Scientist: The target is the transcription termination/antitermination protein NusG, from bacteria of the candidate phyla.

Target sequence: MDWFMLQVYTGYEKRAKKLIEEELKIKELQDKVDQIFIPVENVVRIRKSKKVVLEKNLFPGYVFIRMEDSKELLQFLTQVCAQTTFISGRKKPVKLKEDDAKKIDELLNSKDKVREVLEVPFRIGDNVKIISGPFRDFNGVVEEIDKDKEKMKVTVTIFGRSTPVELSFTQAELIGK

Starting minibinder sequence: SREDDRIIESLIVELMEDISEIKDEEEKKRFMRRGKRIGMNEKLSEEEIIRELRKLLKEIREFVEEERKNQ

Predicted complex (target, then binder):
Amino acid sequence: MDWFMLQVYTGYEKRAKKLIEEELKIKELQDKVDQIFIPVENVVRIRKSKKVVLEKNLFPGYVFIRMEDSKELLQFLTQVCAQTTFISGRKKPVKLKEDDAKKIDELLNSKDKVREVLEVPFRIGDNVKIISGPFRDFNGVVEEIDKDKEKMKVTVTIFGRSTPVELSFTQAELIGK
Amino acid sequence: SREDDRIIESLIVELMEDISEIKDEEEKKRFMRRGKRIGMNEKLSEEEIIRELRKLLKEIREFVEEERKNQ
């Protein structure tokens, strides 16, 4: 089994996978294809004071296929590509080099163990409004960010004094200009 | 002093946390105004501000305890 790369229009990766699966069943070739893989990672973002898990495509515009390196199967995929309007440029599947194939194998083997990546929505110096907790409705400036603890230090003016307070990322939102 | 500034900052954080537990909105506002008057009083030394904030904190904690008992 070798890895092949198929170029599709960005955003059509899942549609292409579904079509290929359907066409393989019709031609009774599904036993010759081991995997049709779209590498993704989970990204955690703060939206409206909540952690939201989003799926991020690691290779937009590409679908990876682990299959037999056979003339019959390559001709089949070339025909599917030629007849399909959402596969980019009617390009043929490209066999991956050994190093690239190893990278795709590693991504496939870790897909069920993919760790969530937190995108920190704040930078030092940002102006923020506190939206929950004891300091709700106060404005402040981000002074420190601790990504590992998912905490930040925000300086607010309370009782006429600049007071540093510790907040989680969900307790504040950026202030527009 | 730098140490006094940190003590004041810590007291302000504790005050805000305890005030936030008050359910009576009018009393919450009264405690907030008292804290503001203490913190902004330029005639008080840092030691006096610390002493007054500690008194206020004790009063707020007693109020919160009484509020819980009346539920």
């Amino acid at each position: 089994m070798d890895w092949f790369m198929l170029q599709v229009y960005t955003g059509y990766e899942k549609r292409a996978k579904k079509l290929i699966e359907e066409e393989l069943k019709i031609k009774e070739l599904q036993d010759k294809v081991d995997q049709i893989f779209i590498p993704v990672e989970n990204v955690v973002r703060i939206r409206k004071s909540k952690k939201v898990v989003l799926e991020k495509n690691l290779f937009p515009g590409y679908v990876f296929i682990r299959m037999e390196d056979s003339k019959e199967l390559l001709q089949f995929l070339t025909q599917v590509c030629a007849q399909t309007t959402f596969i980019s440029g009617r390009k043929k599947p490209v066999k991956l080099k050994e190093d690239d194939a190893k990278k795709i194998d590693e991504l496939l083997n870790s897909k069920d163990k993919v760790r969530e990546v937190l995108e920190v929505p704040f930078r030092i110096g940002d102006n923020v409004k506190i939206i929950s907790g004891p300091f709700r409705d106060f404005n402040g400036v981000v002074e420190e960010i601790d990504k590992d603890k998912e905490k930040m230090k925000v300086t607010v003016t309370i009782f006429g004094r600049s007071t540093p307070v510790e907040l989680s990322f969900t307790q504040a939102e950026l202030i527009g200009k | 002093s730098r140490e006094d500034d940190r003590i004041i900052e810590s007291l302000i954080v504790e005050l805000m946390e305890d005030i936030s537990e008050i359910k009576d909105e009018e009393e919450k506002k009264r405690f907030m105004r008292r804290g503001k008057r203490i913190g902004m009083n330029e005639k008080l030394s840092e030691e006096e501000i610390i002493r007054e904030l500690r008194k206020l904190l004790k009063e707020i904690r007693e109020f919160v305890e009484e509020e819980r008992k009346n539920q």

All structures and outcomes here are computed, and none is measured by experiment.

The first trial is Gly35→Ser, in the binder's second helix. What happens?

Colleague: The modelled interaction gets weaker. Gly35 only grazes the target's Phe159, while serine packs against it. But the binder's Leu15 loses that same ring, and its Ile12 and Met40 lose the target's Thr163 and Gly160. Even a small side chain here probably crowds Phe159 and disturbs the surrounding fit. The starting design remains the running best.

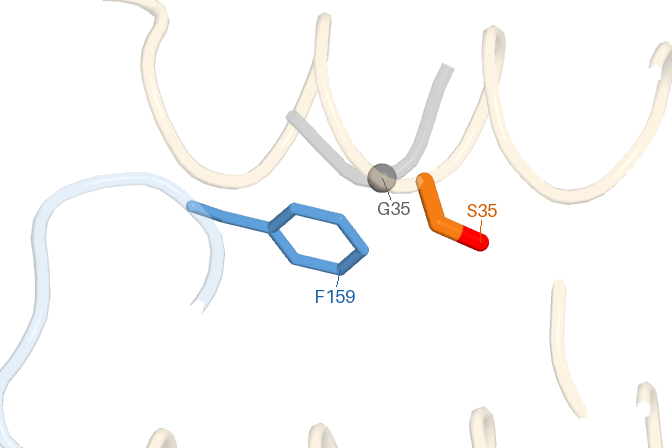
Gly35→Ser beside the target's Phe159, with the old residue in gray, the new one in orange and the target in blue. Throughout, dashed lines are the polar contacts of just the one model drawn; the text follows the consensus of the predictions, so the two can differ.

Scientist: What about Ile49→Gln, in the binder's third helix?

Colleague: It comes out behind in the prediction and is dropped. Both side chains just brush the target's Arg161, but the binder's Met40 loses its contact with the target's Gly160. Isoleucine may help hold the binder's helices together in a way that polar glutamine cannot.

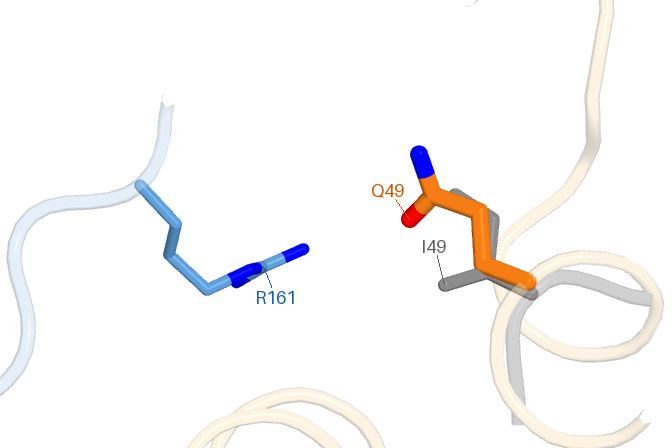
Ile49→Gln near the target's Arg161.

Scientist: And Glu9→Gln, in the binder's first helix?

Colleague: The modelled interaction gets stronger. Glutamine keeps glutamate's packing against the target's Thr163 and Pro164, and adds a hydrogen bond to the backbone of Ser162, in a target strand. An amide can donate a hydrogen bond to a backbone carbonyl, which a charged carboxylate cannot, and that plausibly explains the gain. The design with Gln9 becomes the running best.

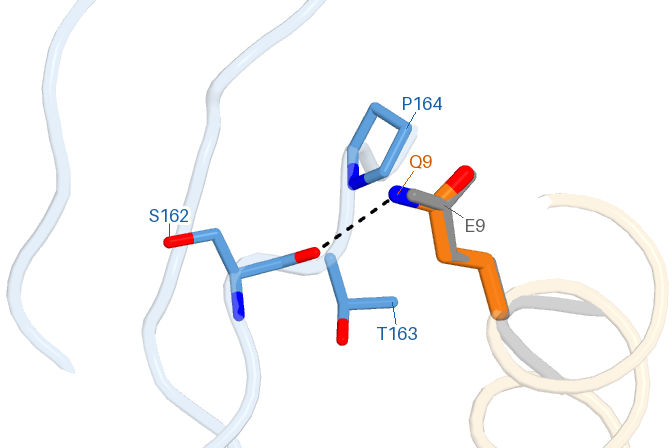
Glu9→Gln with the target's Ser162, Thr163 and Pro164.

Scientist: With Gln9 in place, how does Met16→Leu in the same helix fare?

Colleague: This one falls behind in the prediction, so Met16 stays. Methionine lies against a hydrophobic cluster on the target: Phe135, Phe138, Ile158 and Phe159. Leucine loses Phe159 and keeps the rest. Elsewhere, the binder's Lys36 settles against Phe159, but its Ile12 leaves the target's Thr163. The longer, flexible methionine seems to span the cluster better than branched leucine.

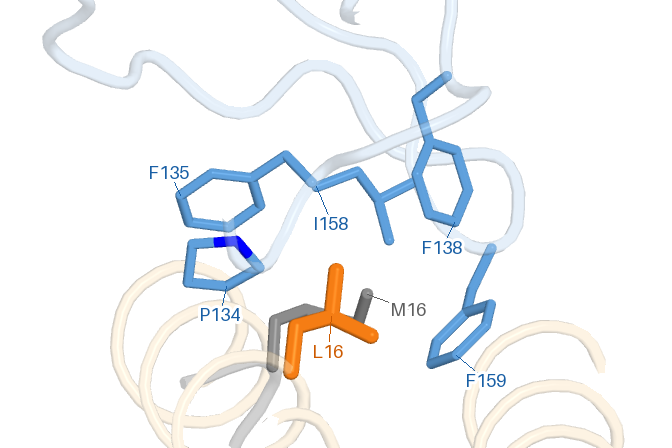
Met16→Leu among the target's Pro134, Phe135, Phe138, Ile158 and Phe159.

Scientist: What does Val13→Ala do, one turn earlier on that helix?

Colleague: It makes the modelled interaction much weaker. Valine rests on the target's Phe135, which alanine can hardly reach, and the binder's Ile12 again loses the target's Thr163. Removing valine's methyl groups probably leaves a gap beside the aromatic ring and loosens the seating of the helix. Val13 is kept.

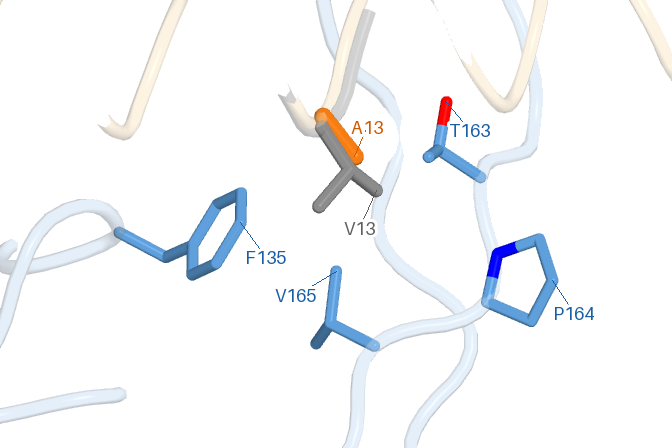
Val13→Ala with the target's Phe135, Thr163, Pro164 and Val165.

Scientist: Next door on the binder is Glu14→Gln. What comes of that?

Colleague: The prediction is about level with the running best, which stays as it is. Neither residue makes a lasting contact with the target. This is the same chemical swap as at position 9, but here the amide finds no target partner.

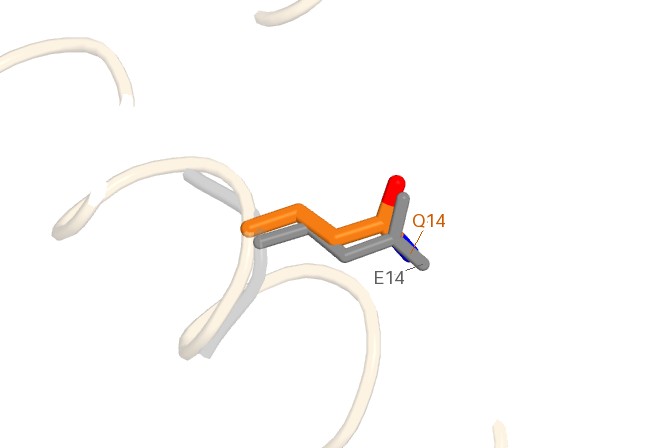
Glu14→Gln, with no target residue close enough to be drawn.

Scientist: How about Lys29→Ala, in the binder's second helix?

Colleague: The modelled interaction is essentially unchanged, and the edit is not adopted. Lysine has no steady contact with the target, and neither does alanine. Away from the interface, losing a long, charged side chain appears to cost little.

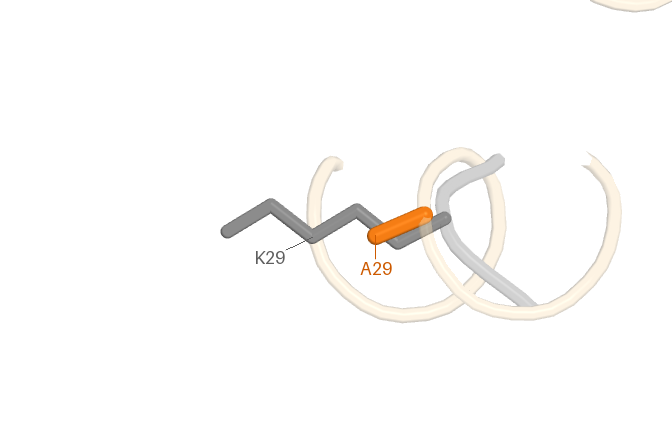
Lys29→Ala, with no target residue near enough to show.

Scientist: And Glu46→Gln, in the binder's third helix?

Colleague: It comes out neither ahead nor behind in the prediction, so Glu46 remains. The position does not consistently touch the target with either side chain, and its negative charge seems to matter little to the interface.

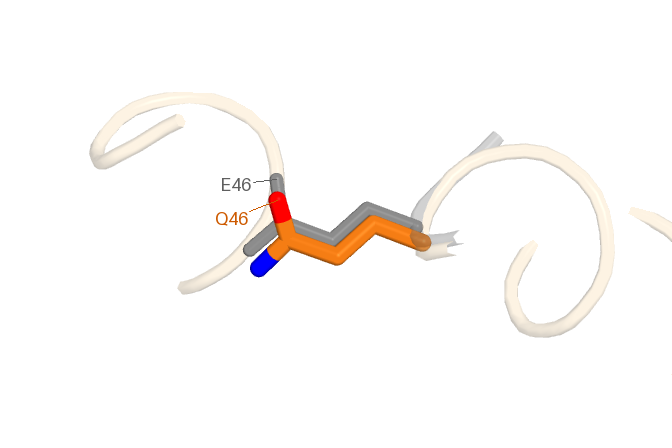
Glu46→Gln, with no target residue in drawing range.

Scientist: Back in the binder's first helix, what is the effect of Ile8→Leu?

Colleague: There is no real change in the modelled interaction, and Ile8 stays. Both isomers pack against the target's Arg161. Arginine has a hydrocarbon stretch below its charged tip that can accommodate a nonpolar neighbour, and the exact branching of this neighbour appears unimportant.

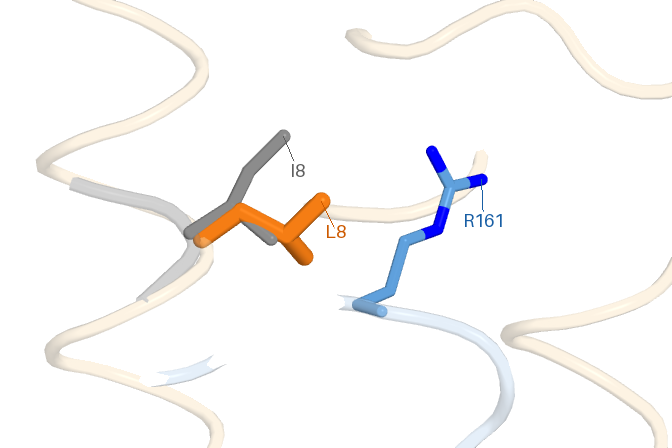
Ile8→Leu beside the target's Arg161.

Scientist: What about Lys36→Gln, in the binder's second helix?

Colleague: The prediction is much the same, and the edit is set aside. In the running best, Lys36 only skims the target's Phe159, and glutamine does likewise. So marginal a contact apparently does not depend on a positive charge.

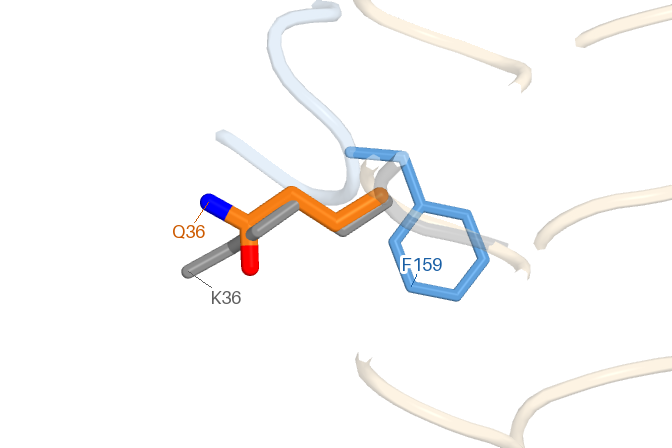
Lys36→Gln near the target's Phe159.

Scientist: Glu17→Lys reverses a charge on the binder's first helix. How does it do?

Colleague: The modelled interaction holds about steady, so Glu17 is retained. Glutamate and lysine both lean on Pro134, in a target loop. Proline is uncharged, and the contact probably relies on the methylene groups that both side chains offer, whatever charge sits at the end.

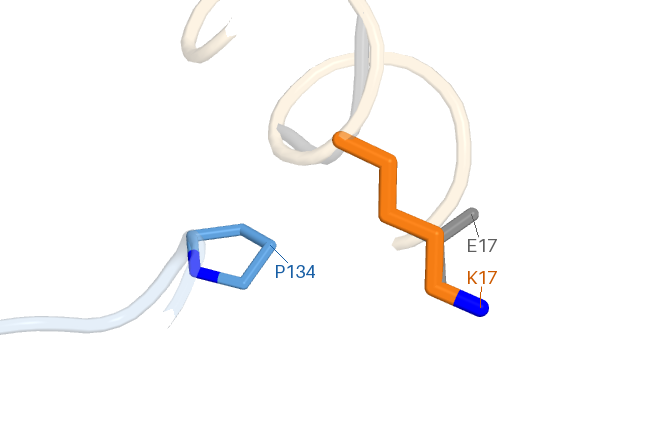
Glu17→Lys against the target's Pro134.

Scientist: What happens with Ile12→Val, in the same helix?

Colleague: The design comes out behind in the prediction. Isoleucine contacts the target's Ile158, Phe159, Arg161 and Thr163, bridging a loop and the strands on either side. Valine, one carbon shorter, loses Arg161 while holding the others. That extra reach seems to matter, and Ile12 stays.

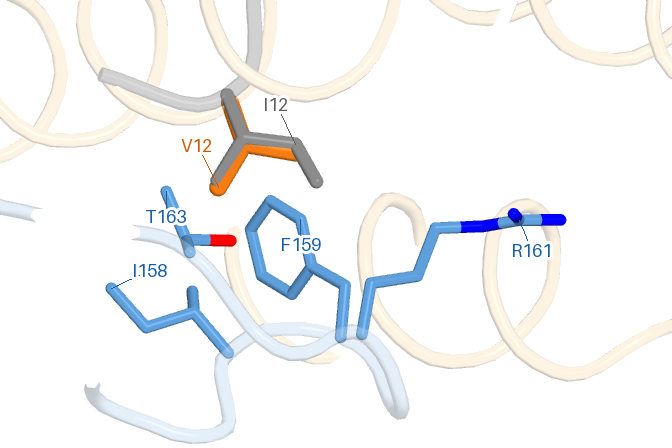
Ile12→Val with the target's Ile158, Phe159, Arg161 and Thr163.

Scientist: And Lys36→Arg, in the binder's second helix?

Colleague: It roughly ties with the running best in the prediction and is not carried forward. Arginine packs against the target's Phe159, where lysine makes only glancing contact. Its flat guanidinium group can suit an aromatic ring, yet the closer contact brings no evident benefit. Lysine, glutamine and arginine all perform similarly here.

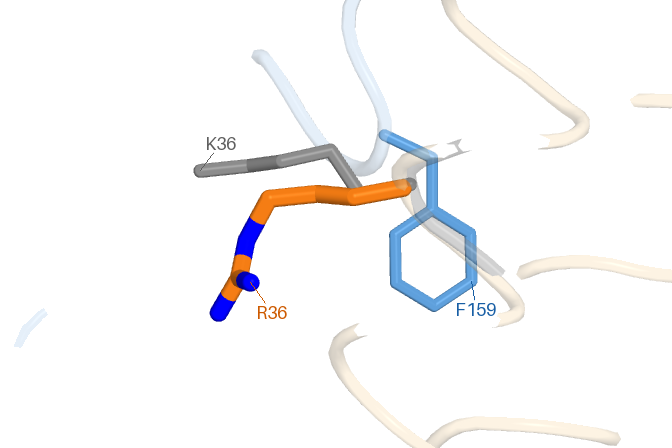
Lys36→Arg beside the target's Phe159.

Scientist: How does the binder respond to Ile12→Met?

Colleague: The modelled interaction gets far weaker, so isoleucine is kept. Methionine still touches the target's Ile158, Phe159 and Arg161 but loses Thr163. The binder's Lys36 gains packing on Phe159, which does not make up for it. With valine also behind, the site seems to need both isoleucine's length and its branch near the backbone. Being hydrophobic is not enough.

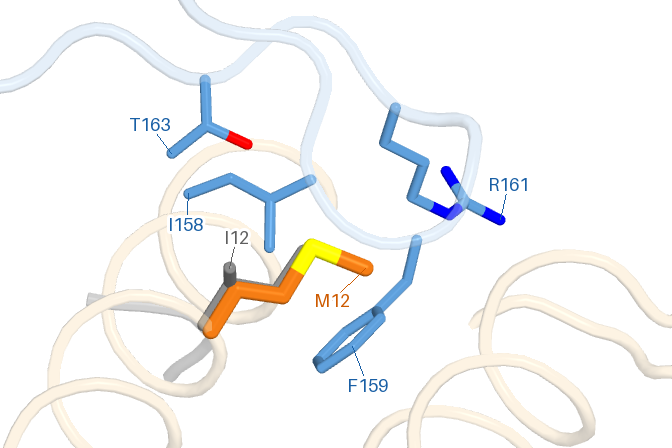
Ile12→Met with the target's Ile158, Phe159, Arg161 and Thr163.

Scientist: What about Gly39→Tyr, in the binder's second helix?

Colleague: It lands far behind in the prediction and is dropped. The backbone of Gly39 forms a hydrogen bond with the target's Arg161. With tyrosine, the complex has no reliably predicted arrangement, so its contacts cannot be described. A likely reason is that glycine lets the helix approach closely, leaving no room for a bulky ring.

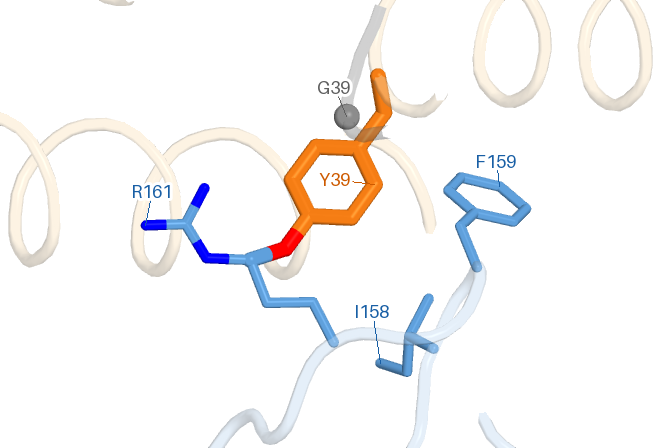
Gly39→Tyr with the target's Ile158, Phe159 and Arg161.

Scientist: And Ser20→Arg, in the binder's first helix?

Colleague: The modelled interaction weakens, and Ser20 stays. Both residues pack against the target's Pro134, so the contacts do not explain the difference. A long, charged side chain may be harder to fit beside this loop than a small serine.

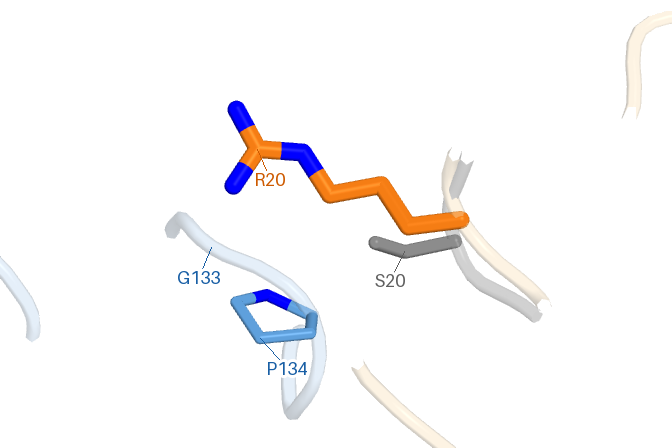
Ser20→Arg near the target's Gly133 and Pro134.

Scientist: What does Asp5→Val do, near the beginning of that helix?

Colleague: It comes out ahead in the prediction. Aspartate makes only faint contact with the target's Arg161, valine has no steady target contact, and the binder's Ile8 stops packing on Arg161. These changes do not account for the gain, especially since an acid near an arginine would usually seem helpful. Val5 joins Gln9 in the running best.

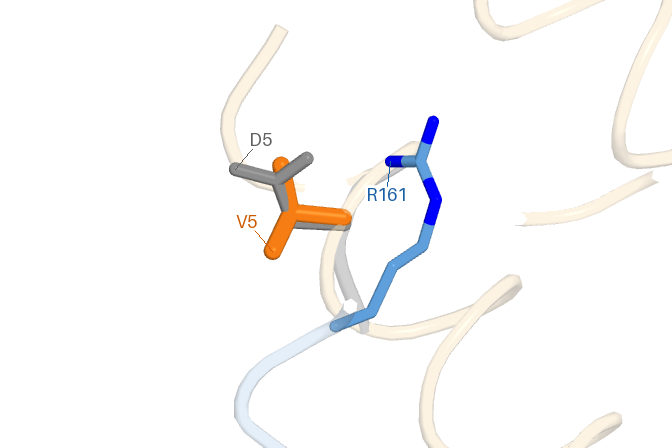
Asp5→Val near the target's Arg161.

Scientist: On that background, how does Gly35→Pro in the binder's second helix turn out?

Colleague: The modelled interaction becomes much weaker, and Gly35 is kept. Proline presses on the target's Phe159, which glycine scarcely touches, and the binder's Leu15 loses its hold on that ring. Serine shows the same exchange, suggesting that added bulk here interferes with how Phe159 sits. Proline also lacks the backbone NH needed for helical hydrogen bonding, which may explain the large penalty.

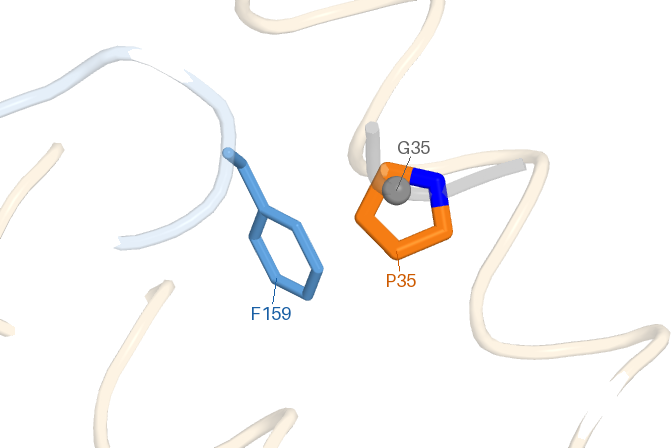
Gly35→Pro beside the target's Phe159.

Scientist: Which design is best overall?

Colleague: The one carrying Asp5→Val + Glu9→Gln. It is ahead of the starting design in the prediction, and its interface is modelled with confidence.

Final minibinder sequence: SREDVRIIQSLIVELMEDISEIKDEEEKKRFMRRGKRIGMNEKLSEEEIIRELRKLLKEIREFVEEERKNQ

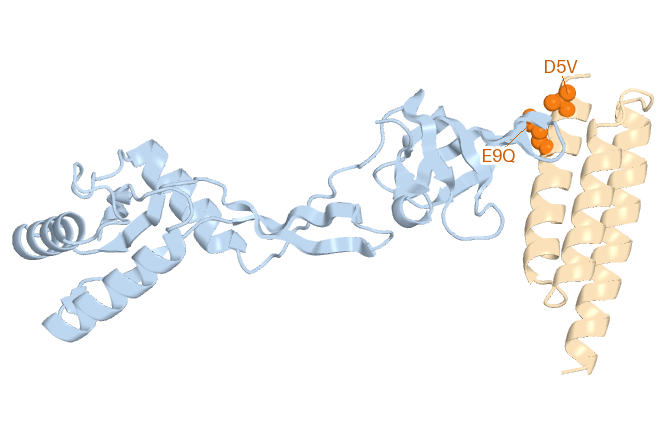
The whole final complex, with the target in pale blue, the binder in pale orange and the side chains that differ from the start as orange spheres.

Scientist: So what does this target want from a binder?

Colleague: The predictions favor a closely fitted hydrophobic face on the binder's first helix. That means isoleucine at position 12, reaching the target's Ile158, Phe159, Arg161 and Thr163; valine at 13, against the target's Phe135; and methionine at 16, spanning the target's Phe135, Phe138, Ile158 and Phe159. Beside this face, they favor glutamine at binder position 9, where it hydrogen bonds to the backbone of the target's Ser162.

They also favor leaving room for the target's loop around Phe159. The binder's Leu15, Met32 and Met40 pack around this loop, though none is tested directly. Glycines at binder positions 35 and 39 seem to allow the close approach, with the Gly39 backbone bonding to the target's Arg161. At the margins of the binder, valine is preferred to aspartate at 5 for unclear reasons, serine to arginine at 20, and isoleucine to glutamine at 49. Binder positions 8, 14, 17, 29, 36 and 46 tolerate the edits tried.

What the predictions advise against is shrinking or reshaping the binder's side chains at 12, 13 and 16, or adding bulk at its glycines 35 and 39, even when that creates a new contact with the target.